The starting design is a 63-residue minibinder that lays an N-terminal loop and two helices against a bacterial flavodoxin-like fold domain-containing protein. All structures and binding outcomes here come from computation, not experiment.

Target sequence: MLTTIIYAHPYQGSFNHAILKKVEGQLLEKNRDFKVIDLYQDKFDPIYSTEELNLFNSGKTSDSLVKGYQKALKDADQLIFIFPIWWNDLPGMVKGFVDKVFKMNFAYVDGNHGVKGLLTNINQVNIFTTSKSPNWYIKLFAGNAIKSVFIKSTLQQVGIRNVKWNNFGQISKSDNLKREQYLSNIRL

Starting binder: GSYLSADGLFDYDELDDKHSKKLQKKIRKIIKRYYRKGESLDELFEKVDEASLEIFKEQEEEN

Predicted starting complex, target first:
């Protein structure tokens, strides 16, 4: 039973990195095997080449990182995403992960009533995000793109039904007490 | 829970349509006052937290 963590932040001093360390610690306490995909440390390229795009329908890839990411998803029964919300949505590195990893015949196929998801081995996804904006703005006034697009229109379409999302808003106005309370309340 | 202005006190995805629309209307009025009066961001966020608490309690009592 493997938990695959997809982590995207360029700065080791970020609160996203603190969330990663807390999540790793909880997995160790629970004696759970896990793997960390650190998109920035891997120097993952979020941009399609023509060659890579020609492979989309087959689900295959010419990028060795994407091949490893696809294996990590197929080996996992749980996913954890950790990233900042930039411009009310996924940062480019996470969007590129979705674009290049969730290919046809890997993450989904065409079905009689829309797409049929193939990532049914994944029983739970936890999404931990941070934002400068408060939660009420992101969720009520800015389109709630993590919920509406990433969760409902992406993760669920590739076959994942159990998704929990928790956003730590107003990160620049938080103090150490609020940050430690948040970390202590993380539930996997 | 803490009722301080710490974001994360409310899960706004748990509001039904009625209470979500009611809260959005209240927040728009709070934002208009903030802009018109030149209030601080802290004052804006405190009023939004107060309105959020009111609406979440109202939904809980009606459900």
């Amino acid at each position: 039973m493997l938990t695959t963590i997809i982590y995207a932040h360029p700065y080791q001093g970020s609160f996203n990195h603190a969330i990663l360390k807390k999540v790793e610690g909880q997995l160790l306490e629970k004696n759970r095997d896990f793997k960390v995909i650190d998109l920035y440390q891997d120097k993952f390229d979020p941009i399609y080449s023509t060659e890579e795009l020609n492979l989309f329908n087959s689900g295959k890839t010419s990028d060795s990182l994407v091949k490893g990411y696809q294996k990590a998803l197929k080996d996992a029964d749980q996913l954890i995403f950790i990233f900042p919300i930039w411009w009310n949505d996924l940062p480019g590195m996470v969007k590129g992960f979705v674009d290049k990893v969730f290919k046809m015949n890997f993450a989904y196929v065409d079905g009689n009533h829309g797409v049929k998801g193939l990532l049914t081995n994944i029983n739970q996804v936890n999404i931990f995000t941070t934002s400068k904006s408060p939660n009420w703005y992101i969720k009520l006034f800015a389109g709630n793109a993590i919920k509406s697009v990433f969760i409902k229109s992406t993760l669920q379409q590739v076959g994942i039904r159990n998704v929990k999302w928790n956003n730590f808003g107003q990160i620049s106005k938080s103090d150490n007490l609020k940050r430690e309370q948040y970390l202590s309340n993380i539930r996997l | 829970g803490s009722y301080l202005s710490a974001d994360g006190l409310f899960d706004y995805d748990e509001l039904d349509d009625k209470h979500s629309k009611k809260l959005q209307k209240k927040i728009r009025k709070i934002i208009k006052r903030y802009y018109r009066k030149g209030e601080s961001l802290d004052e804006l966020f405190e009023k939004v937290d107060e309105a959020s608490l009111e609406i979440f309690k109202e939904q809980e009592e009606e459900n």

Both binder helices converge on target W136, using I27, I31, F45 and V48, and the first also covers target L140 and F141. In the binder loop, D7 hydrogen-bonds to target N135, Y12 lies beside W136, and D11 and D13 form salt bridges with target K139. Throughout, three-digit positions belong to the target and the rest to the binder. Each mutant is made from, and compared with, the best design so far, called the baseline.

G8Q+V48A+Q59Y is predicted to be advantageous and becomes the baseline. Where glycine only grazes target N135, Q8 rests on F168 and hydrogen-bonds to the G169 backbone. Binder Y3 and L4 also gain backbone hydrogen bonds to target Q181. A48 still meets W136 and position 59 has no stable contact, so the loop is the likeliest source of the gain, though no substitution is isolated.

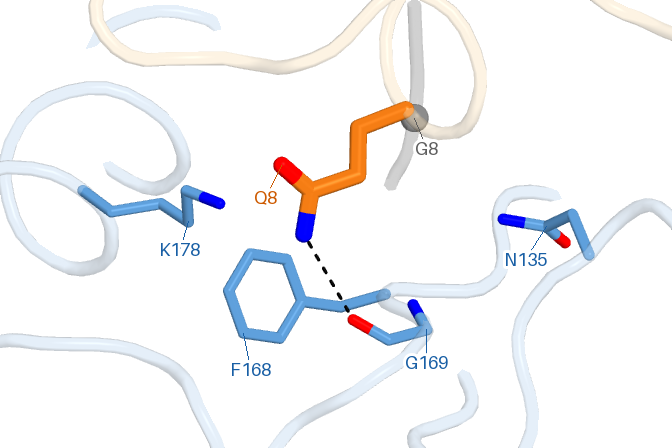
G8Q near target N135, F168, G169 and K178, with the old side chain gray, the new one orange and target residues blue. Only one of the repeated predictions is pictured each time, with dashes for its possible hydrogen bonds; a bond that most other predictions lack is treated as absent in the text.

Y3G+Y12I is predicted to be damaging. Glycine removes the ring that lies along target L177, K178 and Q181, and the backbone hydrogen bond to Q181 goes too. I12 keeps the tyrosine's partners, although its smaller side chain may share the cost.

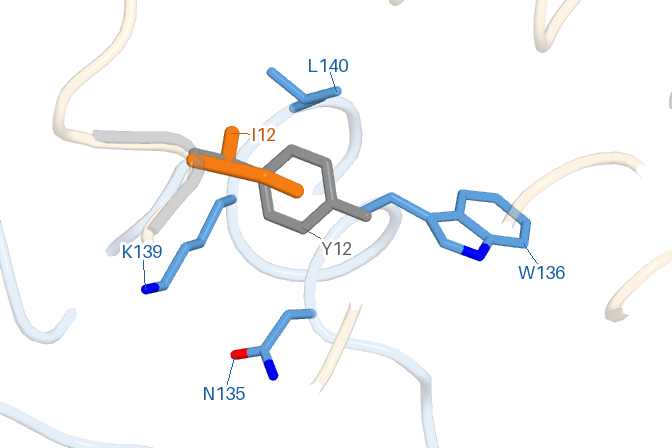
Y12I beside target N135, W136, K139 and L140.

For Y3T+Y12R, the prediction is severely damaging. Neither new residue holds on to the target, the binder shifts, and its L4 leaves Q181 and Y182. Arginine plausibly suits position 12 poorly, since it brings a positive charge toward target K139 and the hydrophobic W136 and L140.

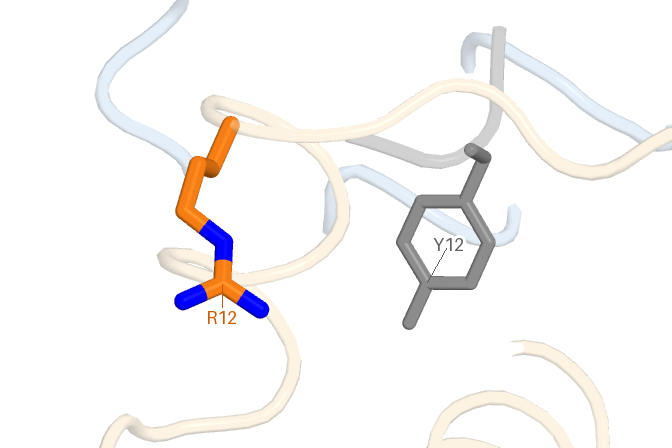
Y12R, with the old binder superimposed on the new pose and no target residue close enough to draw.

Y12I+F45Y is predicted to be tolerated, with no net gain, so the baseline stands. I12 gives up target N135 but retains W136, K139 and L140. Y45 adds a hydroxyl while sitting among the same target residues as phenylalanine: P134, W136, Q170 and K173.

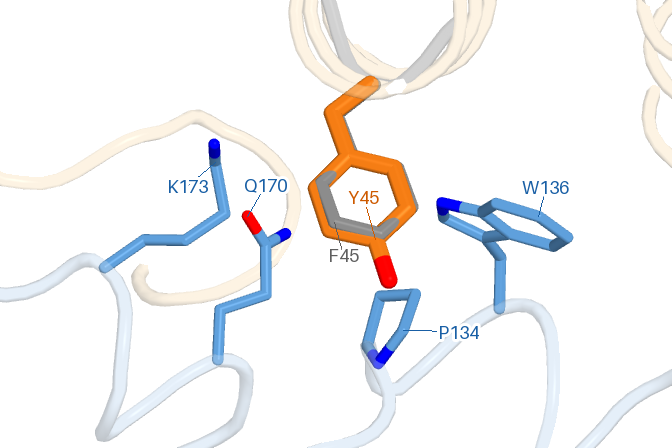
F45Y among target P134, W136, Q170 and K173.

Y3G+F45Y is predicted to be neutral and is not kept. G3 again loses most of the hold on the target helix around Q181, while position 45 keeps its partners. The ring at position 3 therefore seems dispensable in this pairing, perhaps because Y45 compensates.

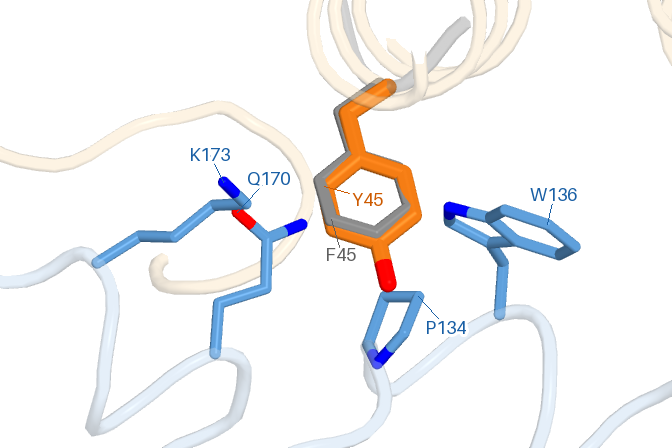
F45Y in this mutant, with target P134, W136, Q170 and K173.

The mutant S2N+I55V is predicted to be tolerated, leaving the baseline unchanged. N2 turns a glancing contact with target Q181 into a hydrogen bond, while binder F45 loses touch with Q170. Position 55 has no lasting target contact in either form.

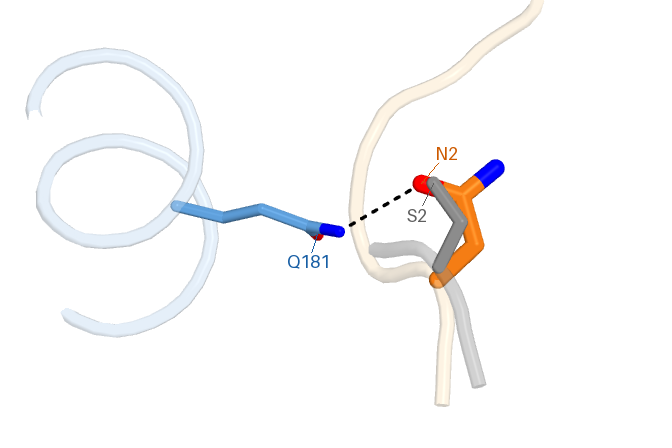
S2N next to target Q181.

Y3F+Q8R+D13E is predicted to be strongly damaging. F3 comes away from the target helix, and binder L4 loses Q181 and Y182. R8 preserves the F168 and G169 contacts and adds a hydrogen bond to the Q170 backbone. The longer E13 keeps N144 and reaches K147, but forfeits the K139 salt bridge despite its unchanged charge. Either the released N-terminus or the missing ion pair could contribute.

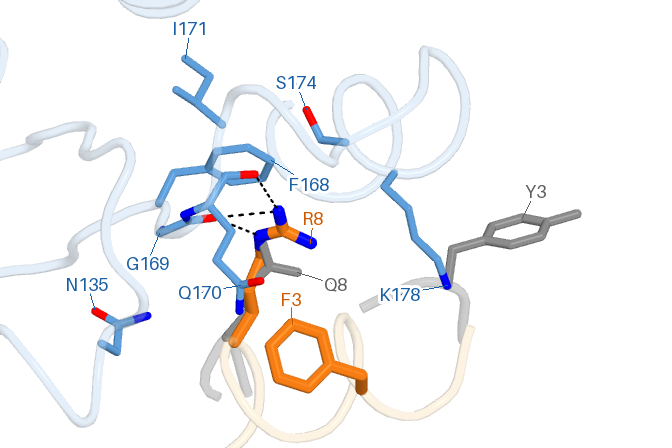
Q8R and Y3F, with target residues including F168, G169, Q170 and K178.

F10Y+F45Y is predicted to be advantageous, and both substitutions are carried forward. Position 10 makes no persistent target contact with either ring, and Y45 has the same neighbors as F45. The contacts do not explain the gain.

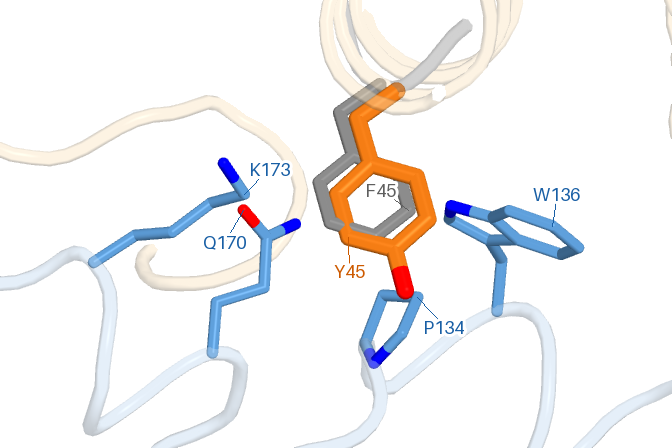
F45Y against target P134, W136, Q170 and K173.

With Y12I+S52I, the prediction is advantageous, giving a new baseline. Unlike serine, I52 reaches target W136, adding hydrophobic cover to the indole. I12 holds W136, K139 and L140, while binder D7 gains W136 and Q8 gains Y182 and a hydrogen bond to the N167 backbone. Since Y12I brings no gain in its earlier pairings, I52 is a plausible driver, but the background has also changed.

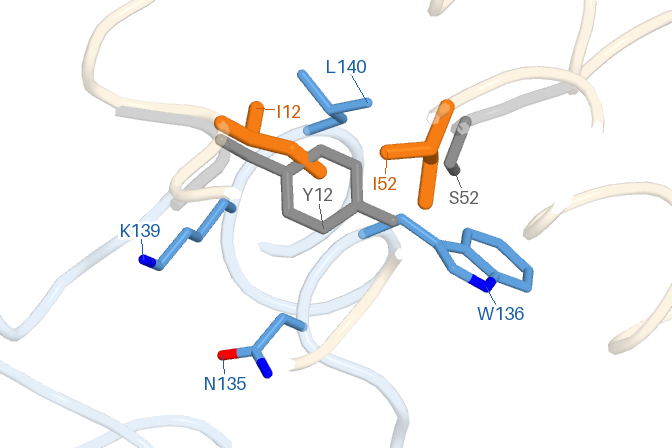
Y12I and S52I around target N135, W136, K139 and L140.

S2E+Y3D+R28P is predicted to be severely damaging. Both acidic residues lose their positions' hydrogen bonds to target Q181, and D3 merely skims the helix that tyrosine covers. Binder Q8 and I12 also shed contacts. P28 still touches F141, but proline lacks a backbone NH and may distort the first binder helix.

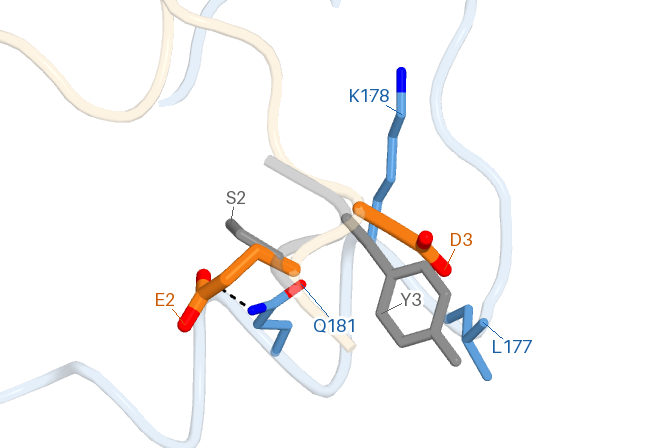
Y3D and S2E near target L177, K178 and Q181.

L4V+Q8E is predicted to be highly damaging. Leucine spans target K178, Q181 and Y182, whereas the shorter valine only brushes Q181. E8 gains a salt bridge to K178 but loses the hydrogen bonds to the N167 and G169 backbone, probably because a carboxylate cannot donate them as an amide can.

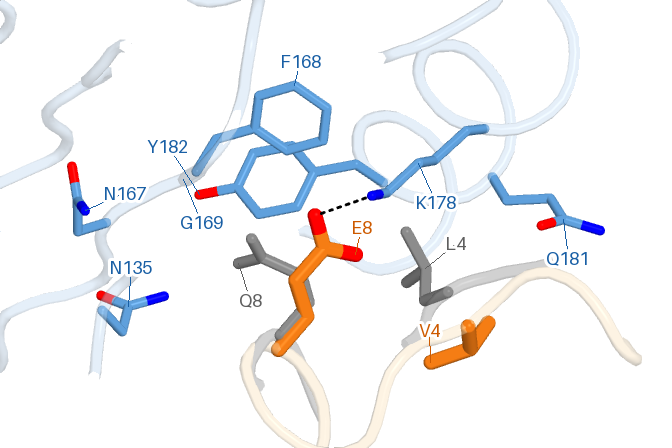
Q8E and L4V, with target residues including N167, G169, K178, Q181 and Y182.

The pair D11E+D13V is predicted to be very damaging. E11 keeps its salt bridge to target K139 and adds contacts with N135 and N167, but nonpolar V13 loses both K139 and N144. The binder shifts, and its S2, Y3 and L4 each give up a contact with the target helix.

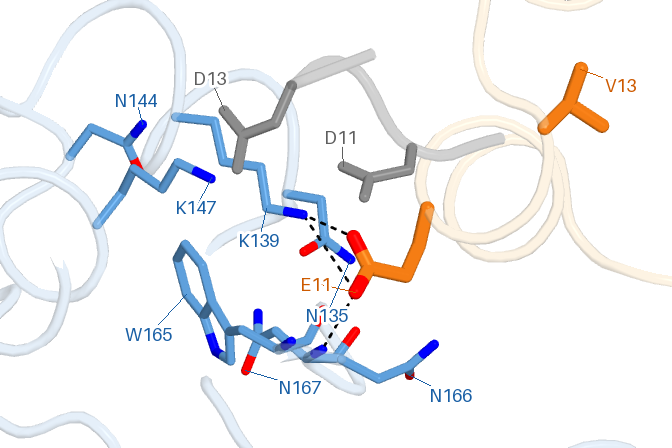
D11E and D13V, with target residues including N135, K139, N144 and N167.

I12V+Q24K is predicted to be tolerated but does not replace the baseline. V12 retains target K139 and L140 while falling short of W136, and binder D7 and Q8 gain hydrogen bonds to N135. K24 lies on L140 and F141 as glutamine does, presumably through its aliphatic stem.

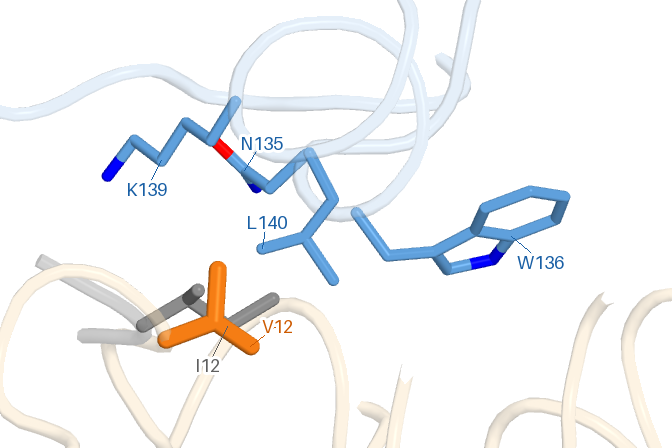
I12V beside target N135, W136, K139 and L140.

D7Y+D13Q is predicted to be severely damaging, and the binder can no longer be placed reliably. In the baseline, D7 tucks against target P134 and hydrogen-bonds to the N135 and W136 backbone at the start of a helix, a classic site for a small carboxylate. Tyrosine probably cannot fill that role, and Q13 also removes a charge facing K139.

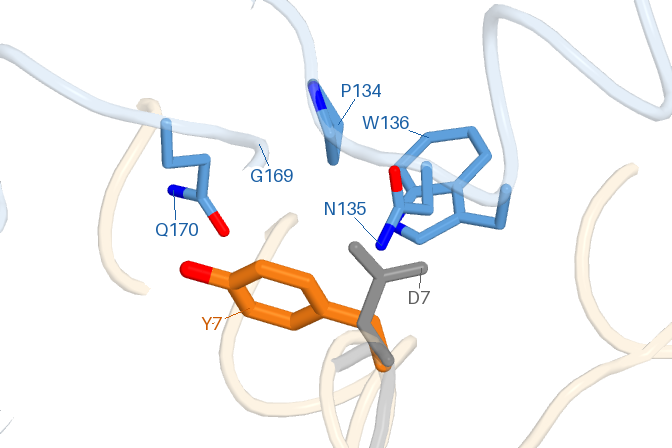
D7Y with target P134, N135, W136, G169 and Q170.

For D13W+L41W+Y45L, the predicted effect is strongly damaging. W13 spreads over target N135, W136, K139 and L140 but sacrifices the salt bridge and the N144 hydrogen bond. W41 newly reaches P134, while L45 loses P134 and W136. The added hydrophobic bulk apparently cannot make up for these losses.

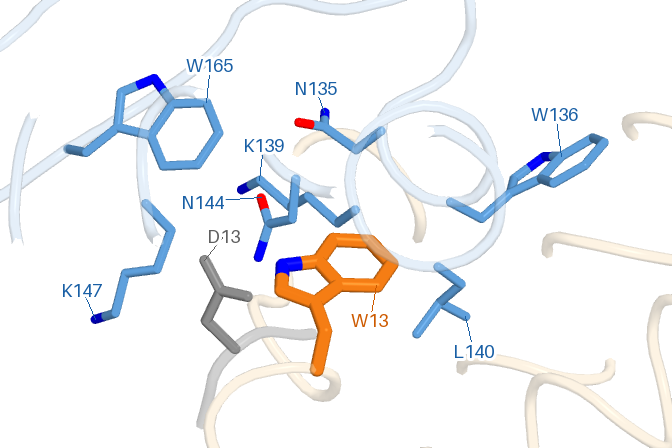
D13W among target residues including W136, K139, L140 and N144.

S5L+Q24Y is predicted to be neutral, and the baseline stays. Position 5 remains at the fringe of target Q170, and Y24 covers the same L140 and F141 as glutamine. Binder I31 picks up F141 with no evident benefit.

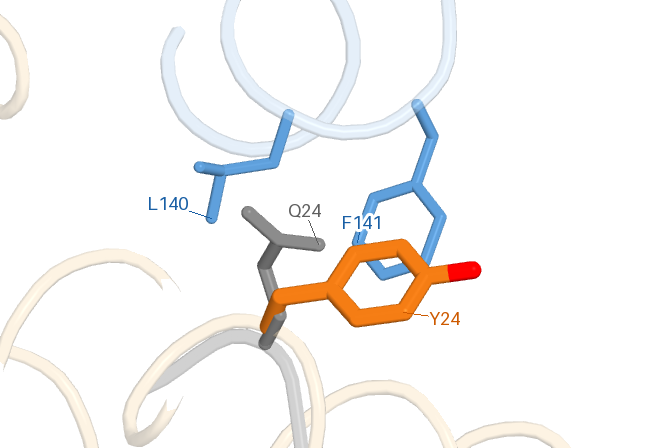
Q24Y over target L140 and F141.

D13Q+Y45L is predicted to be damaging. Q13 preserves the hydrogen bond to target N144 and touches W165, but neither it nor binder D11 now forms a salt bridge with K139. L45 retains only K173. Lost charge pairing and lost aromatic packing may both matter.

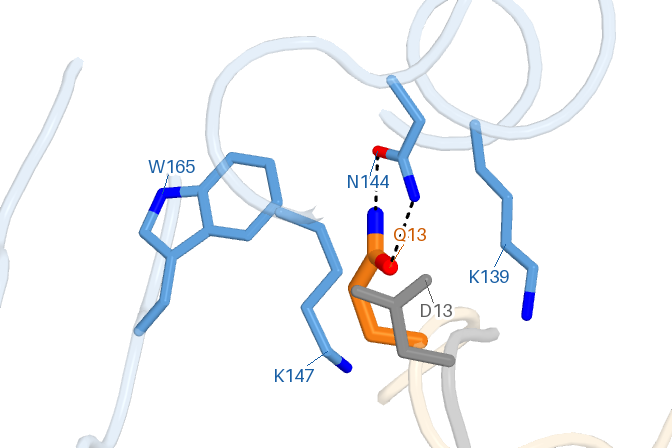
D13Q near target K139, N144, K147 and W165.

L4K+D7G+I52N is predicted to be severely damaging, leaving no trustworthy model of the complex. The mutant removes the leucine on target Y182, the carboxylate at N135 and the isoleucine on W136 all at once, so their individual costs cannot be separated.

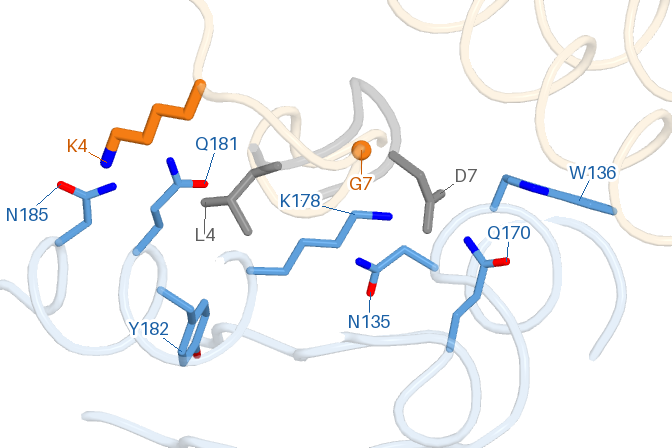
D7G and L4K, with target residues including N135, W136, Q181 and Y182.

The best design is the baseline reached with Y12I+S52I, which carries G8Q+F10Y+Y12I+F45Y+V48A+S52I+Q59Y in all. Its interface is modelled with confidence, and it is predicted to bind far better than the start.

Final binder: GSYLSADQLYDIDELDDKHSKKLQKKIRKIIKRYYRKGESLDELYEKADEAILEIFKEYEEEN

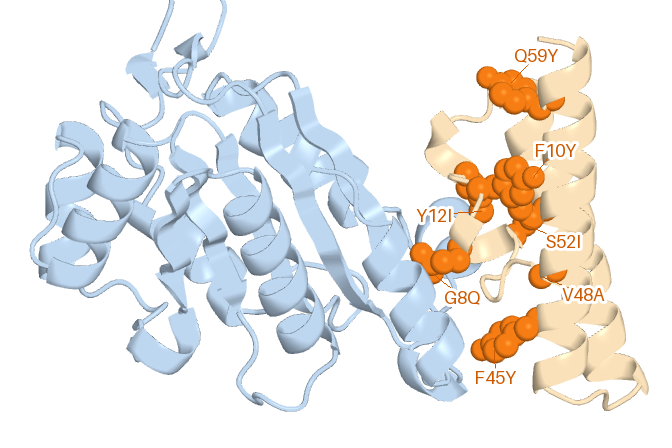
The final complex, with the target pale blue, the binder pale orange and side chains that differ from the start as orange spheres.

The predictions favor a hydrophobic enclosure for target W136, built from binder I12, I27, I31, A48 and I52 with an aromatic ring at position 45. Binder L23, Q24 and R28 extend the cover over target L140 and F141, and D42 pairs with K173. Position 24 appears permissive, accepting lysine or tyrosine, and position 12 accommodates tyrosine, isoleucine or valine.

In the binder loop, the favored chemistry is more specific: aspartate at 7 for the exposed backbone of target N135 and W136, glutamine at 8 for the backbone of N167 and G169, and aspartates at 11 and 13 for K139. Binder Y3 and L4 supply broad packing on the target helix around Q181, although glycine at 3 is tolerated in one pairing.

The predictions disfavor every mutant that replaces D7, Q8, D13 or L4, even conservatively, as well as those with arginine at 12, proline at 28 or leucine at 45. Because these substitutions always come with others, each warning is an inference. Overall, the models favor adding nonpolar contact around target W136 while leaving the loop's hydrogen bonds and salt bridges intact.